The target is a truncated acetoin utilization protein from Streptococcus thermophilus. Its site is an exposed β-strand and the hydrophobic surface beside it, bordered by a helix and a short loop.

Target sequence: MTKFLELLQIKMYSMLFLEISGYGQDGIRIGLEVPDNPHVLEKIANLISSENLNIERTIVAPKTDPMLCVELQVEGDVEPEHLKEVFVEAGVTVTEIAETEAKELD

The starting design is a 74-residue minibinder: PRRRYLVKIIPNSPLLYGPADSFSDIYVFIGRRVNDDDGRKYVFVFIGKDGSVYEYVIDEEEAEADSEIVIDVD

The predicted pose of the binder on its target:
Amino acid sequence: MTKFLELLQIKMYSMLFLEISGYGQDGIRIGLEVPDNPHVLEKIANLISSENLNIERTIVAPKTDPMLCVELQVEGDVEPEHLKEVFVEAGVTVTEIAETEAKELD
Amino acid sequence: PRRRYLVKIIPNSPLLYGPADSFSDIYVFIGRRVNDDDGRKYVFVFIGKDGSVYEYVIDEEEAEADSEIVIDVD
């Protein structure tokens, strides 16, 4: 049981790394730290929507009670620094921001 | 009811995926859009603190017909 759960956790982390890397998709990956509040995810989505941007992927995980880590893959025409400023102005902690590329290699 | 997940979809994009109420029972939530041969789909993955894993797939048209998607699981 314990060994199986550990192996499953490792496999899931590997899947999360592939998803977080943004492989196969252009856009911006942005990391946020927010309190576990019923309205917080809605507020985040509304901020992105007000910039005419799309959320292609959301990852939410607990960090330290009551805080959550939120990772978003955002698609649309925006500069990373502008998107960061939108969240900072709204009082949302930004922990990571990076451009992602749809195709690589070759 | 054993577990109930609620995913909210914000009108006019962006699409927001999240559990209902609180993340207290969930270790990780992943929501994403995928393009499949038979159309666009939304994929939700819920990983519970008890090690359970639930995957829910719904057509984009069906999901956007309602702003809230209720998922009842055992």

The binder lays its second strand along the target's, with backbone hydrogen bonds from F29, G31 and R33 to target V60, T58 and E56. A long binder loop reaches across to L41 and A45 on the target helix. All structures and changes in binding described here come from computation, and none has been checked by experiment.

Introducing G18L/G31E into the binder sharply lowers its predicted affinity. Binder G18 only grazes target L41, while G31 pairs with target T58, and the variant has no reliable pose. A glutamate may not fit where glycine lets the strands approach closely, though the two substitutions cannot be separated here.

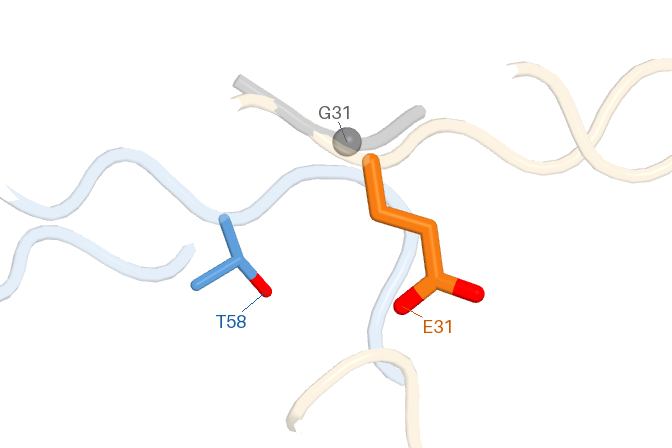
G31E beside target T58, with the old side chain in gray, the new one in orange and target residues in blue. Dashes in these pictures mark polar contacts in a single prediction; the text counts only contacts that most of the models share.

With Y27S/V28I, the binder is expected to bind about as tightly. Serine gives up the tyrosine's hydrogen bond and packing with target Y13, and position 28 moves from target L16 to M15. Binder R32 loses its salt bridge to target E19 as R33 gains one to E75. The lost contacts appear replaceable.

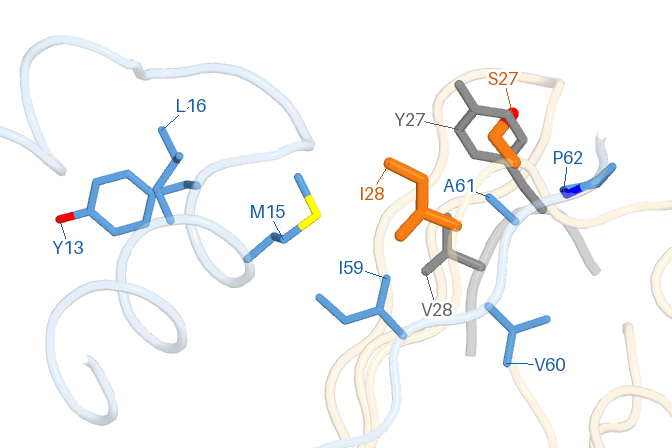
Y27S/V28I with target Y13, M15, L16 and I59 to P62.

Predicted binding with Y17L/F23Y worsens. Binder L17 finds target L41, where the tyrosine had no steady partner. Position 23, however, loses its packing on target L41 and V60 and its backbone hydrogen bond to D36, which may outweigh that gain. The starting design remains the current lead.

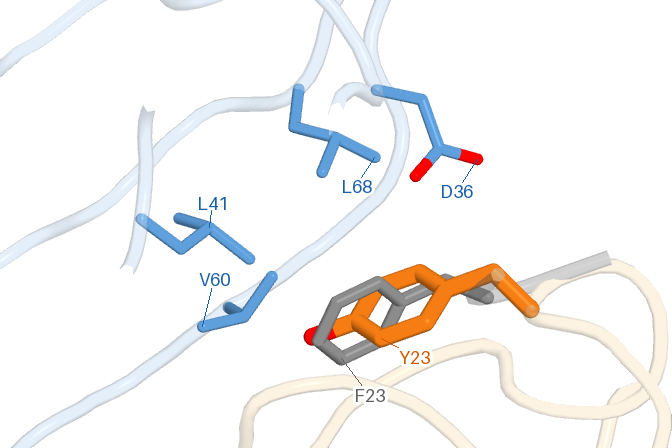
F23Y among target D36, L41, V60 and L68.

Introducing G18A/R32I greatly reduces predicted affinity, and no dependable pose emerges. Isoleucine cannot reproduce the salt bridge from binder R32 to target E19, but Y27S/V28I lost that bridge at little cost. The arginine's packing on target R57, or the freedom of glycine in the loop, may matter more.

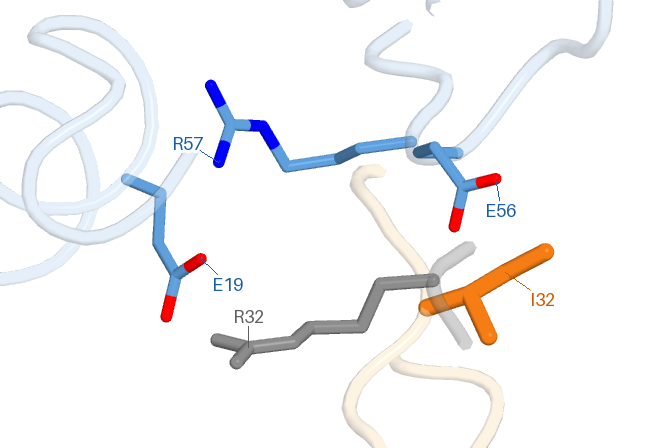
R32I, laid onto the earlier pose, near target E19, E56 and R57.

With G18L/F29I, the binder is expected to bind much more tightly, and this variant becomes the current lead. Binder L18 only brushes target P38 and L41, and I29 keeps the backbone bond to V60 without the phenylalanine's packing. The pose shifts: binder I10 moves from target A45 to L41 and E42, P14 reaches T58, and F23 leaves D36 and L41. The gain may come from this reseating, with neither substitution isolated. Since L18 is tolerated here, G31E looks the likelier problem in the first variant.

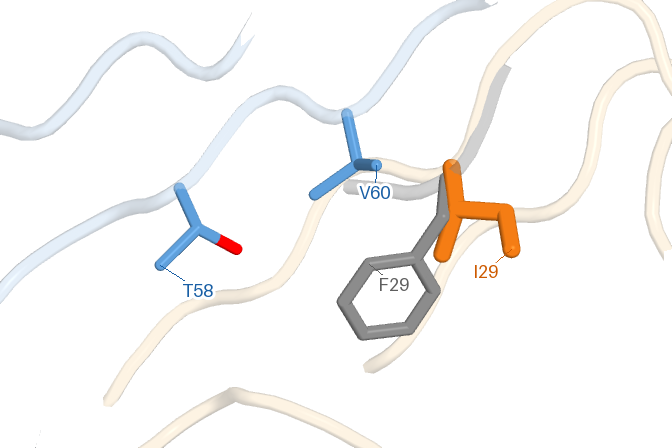
F29I beside target T58 and V60.

Modelled binding with Y17I/I30S worsens greatly, with no settled pose. In the current lead, binder Y17 packs on target P38 and E42 and hydrogen-bonds to E42, while I30 rests on target I59. Isoleucine has no hydroxyl and serine offers little hydrophobic surface, so both the loop and the strand probably lose support.

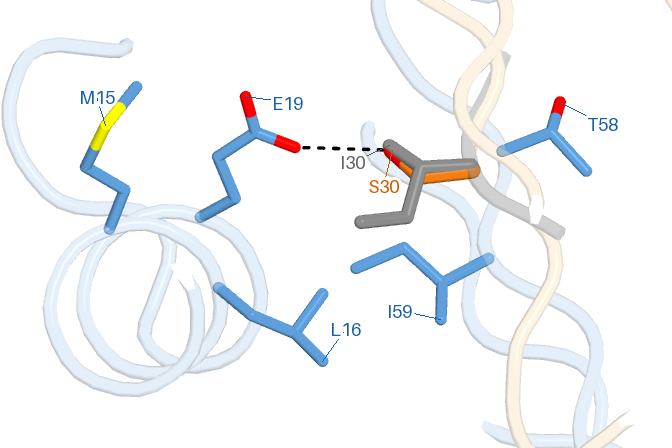
I30S with target M15, L16, E19, T58 and I59.

Introducing I10N/Y17H lowers predicted affinity steeply and leaves the pose unresolved. Asparagine puts a polar amide where binder I10 packs on target L41, and histidine has less reach than tyrosine toward target E42. Either could loosen the hold on the helix.

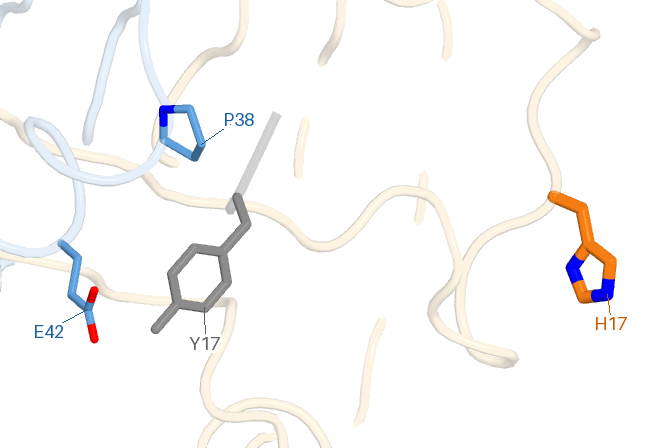
Y17H, laid onto the earlier pose, near target P38 and E42.

With Y17V/I29F, the binder is expected to bind far less tightly. Binder V17 has no steady contact, and the restored F29 keeps the backbone bond to target V60. The pose shifts, recovering the salt bridge from binder K8 to target E42 but losing the packing of I10 on target L41, P14 on T58 and V28 on A61. That bridge is apparently poor compensation.

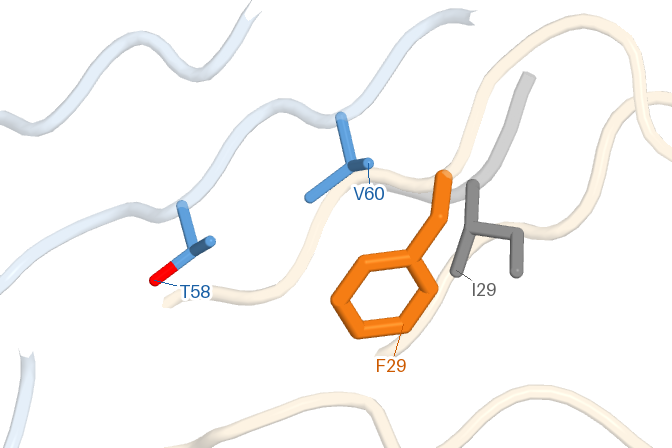
I29F beside target T58 and V60.

Computed binding with L15D/Y17K worsens severely, and the binder finds no convincing position. Binder L15 packs on target T58 near hydrophobic side chains, where burying an aspartate should be costly. Lysine could in principle pair with target E42, but lacks the ring that Y17 sets against P38.

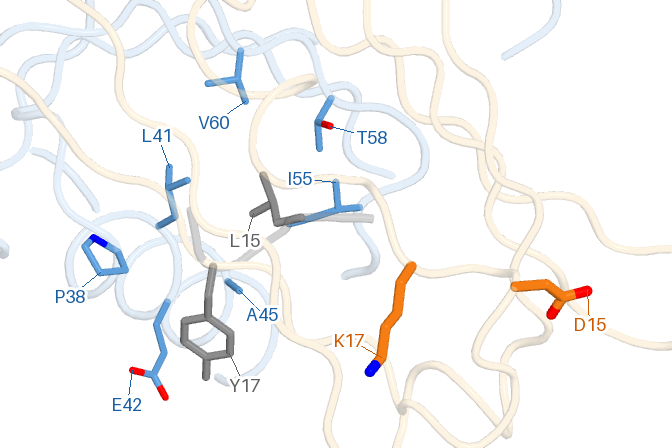
L15D/Y17K, laid onto the earlier pose, with target P38, L41, E42, T58 and V60.

Introducing F23W/G31K causes a large fall in predicted affinity, with no trustworthy pose. Tryptophan may be too bulky where binder F23 meets target V60, P62 and L68. G31 makes two hydrogen bonds to target T58, and this second result with a long, charged replacement suggests little room there.

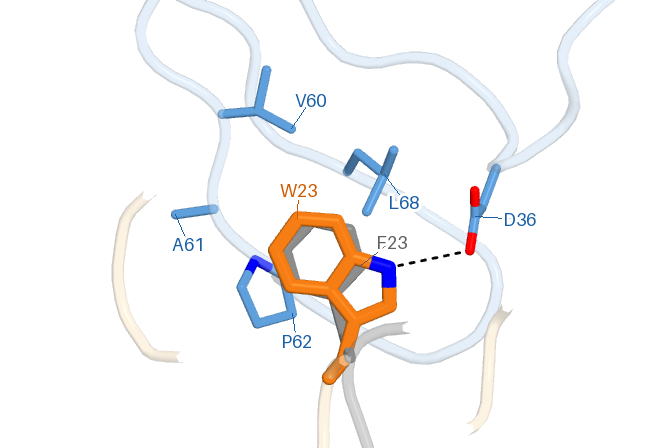
F23W among target D36, V60, A61, P62 and L68.

With L16F/Y17H, the binder is expected to bind much more weakly, and its placement is uncertain. Binder L16 scarcely reaches target L41, so there is little contact to lose, although a larger ring could disturb the loop. The recurring feature is the removal of Y17 from target P38 and E42.

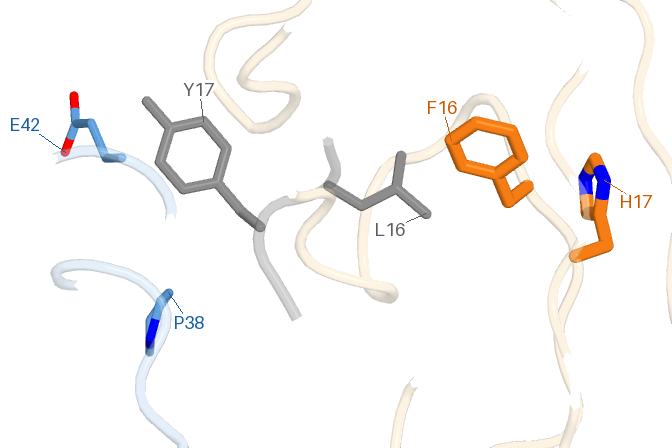
L16F/Y17H, laid onto the earlier pose, near target P38 and E42.

Predicted binding with L15Y/I29V worsens greatly. Binder Y15 extends beyond target T58 to L41, V60, V70 and L72, and V29 retains the backbone bond to V60. Yet the pose shifts, costing binder P14 its packing on target T58 and R33 its salt bridge to E75. The ring may wedge the loop out of place, so touching more residues need not mean a better fit.

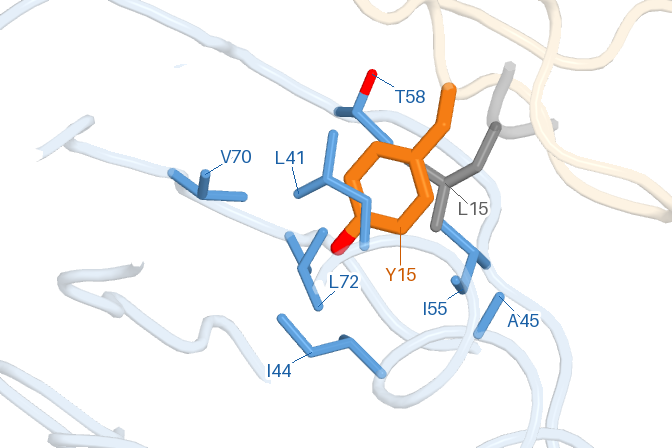
L15Y among target L41, I55, T58, V70 and L72.

Introducing I30H/R32W lowers predicted affinity. Binder H30 keeps target I59 and adds S14 and F17, while W32 packs on target F17 and R57 but loses E19 and the salt bridge. The added ring contacts seem not to repay the lost charge pair and a more polar neighbor for I59.

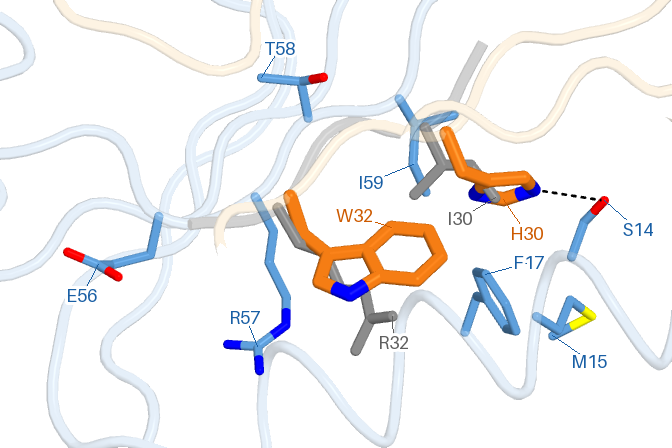
I30H/R32W with target S14, F17, R57 and I59.

With L15P/L18A, the binder is expected to bind far less tightly, and no pose is well supported. Proline replaces the leucine resting on target T58 and constrains the backbone directly after binder P14. Alanine shortens a side chain that only skims target P38 and L41. A distorted loop is a plausible explanation.

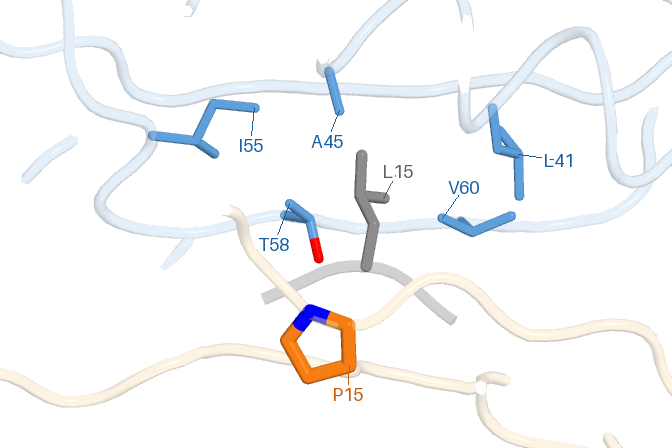
L15P, laid onto the earlier pose, with target L41, A45, I55, T58 and V60.

Modelled binding with V28L holds about level. Leucine packs on target A61 just as valine does, suggesting that this position has room for a larger aliphatic group but gains nothing from it. The current lead keeps V28.

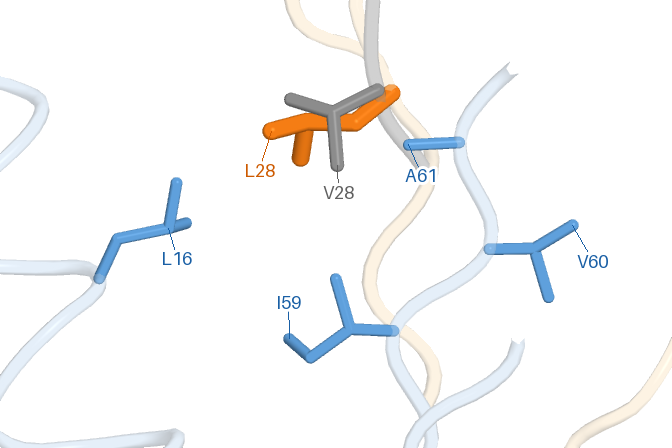
V28L with target L16, I59, V60 and A61.

Introducing I29L/R32H lowers predicted affinity substantially. Binder L29 preserves the backbone bond to target V60, but neighboring V28 comes off A61. H32 still touches target R57 and loses E19. Altered branching at 29 may shift the strand, though the arginine's loss could contribute as well.

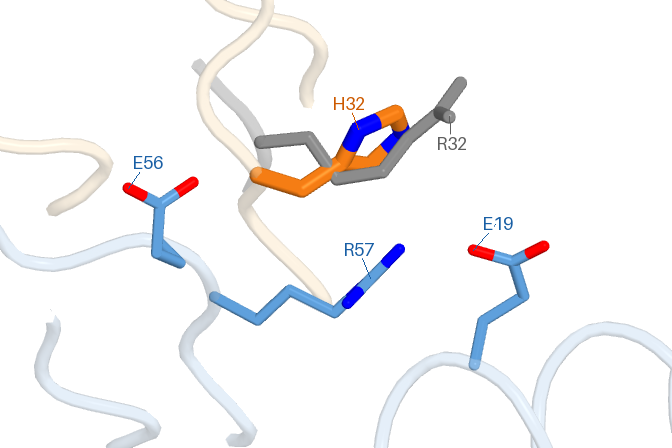
R32H near target E19, E56 and R57.

With I10L/D50V, the binder is expected to bind much less tightly, with no clear pose. Binder I10 packs on target L41 and E42, and D50 has no steady target contact. The contacts do not explain so large a loss; isoleucine's shape or the binder's own fold may be involved.

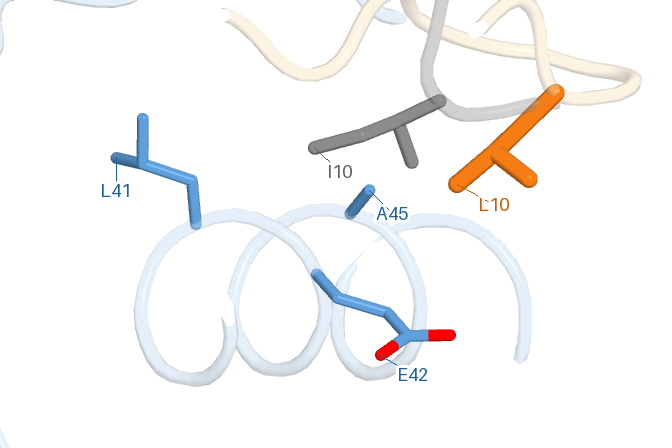
I10L, laid onto the earlier pose, with target L41, E42 and A45.

Predicted binding with F23Y improves, and the variant becomes the current lead. Position 23 moves from target V60, P62 and L68 to A61 and P62. As the pose shifts, binder Y17 reaches target L68 and hydrogen-bonds to D36, and A20 adds a backbone bond to D36, while P14 loses its packing on T58. The new hydroxyl has no evident partner, so the benefit probably comes through the rearranged loop. The same substitution fared worse alongside Y17L in the starting design, suggesting that it depends on Y17, the reseated pose, or both.

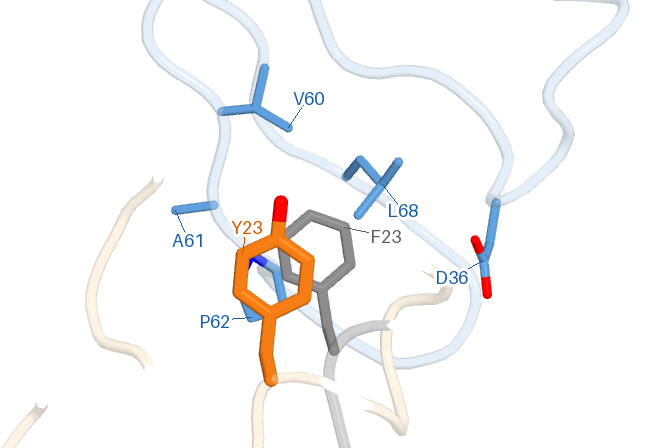
F23Y among target D36, V60, A61, P62 and L68.

The best design overall carries G18L/F23Y/F29I, has a confidently modelled interface and is predicted to bind far more tightly than the start: PRRRYLVKIIPNSPLLYLPADSYSDIYVIIGRRVNDDDGRKYVFVFIGKDGSVYEYVIDEEEAEADSEIVIDVD

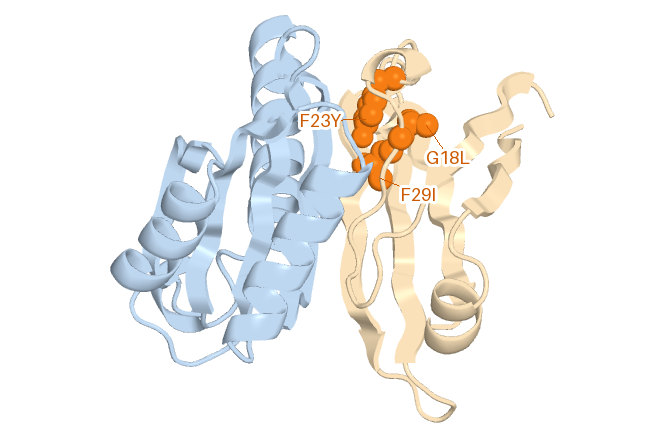
The final complex, with the target in pale blue, the binder in pale orange and side chains that differ from the start as orange spheres.

For this target, the predictions favor a paired strand supported by a closely fitted loop. Binder I29, G31 and R33 make the backbone bonds to target V60, T58 and E56, with R33 adding a salt bridge to E56 and R32 packing on R57. Isoleucine is the best-supported choice at 29 and 30, glycine at 31 and arginine at 32, while 28 accepts valine or leucine.

In the loop, the favored arrangement places aliphatic I10 and L15 against target L41, keeps leucine at 18, and sets Y23 on target A61 and P62. Position 17 appears to want tyrosine, whose ring covers target P38, L41 and L68 while the residue hydrogen-bonds to D36.

The models argue against long, charged side chains at 31, a polar group at 10, charge, proline or a large ring at 15, and replacing Y17. These cautions rest on paired substitutions, so they are less certain than the predicted gain from F23Y, which is tested alone.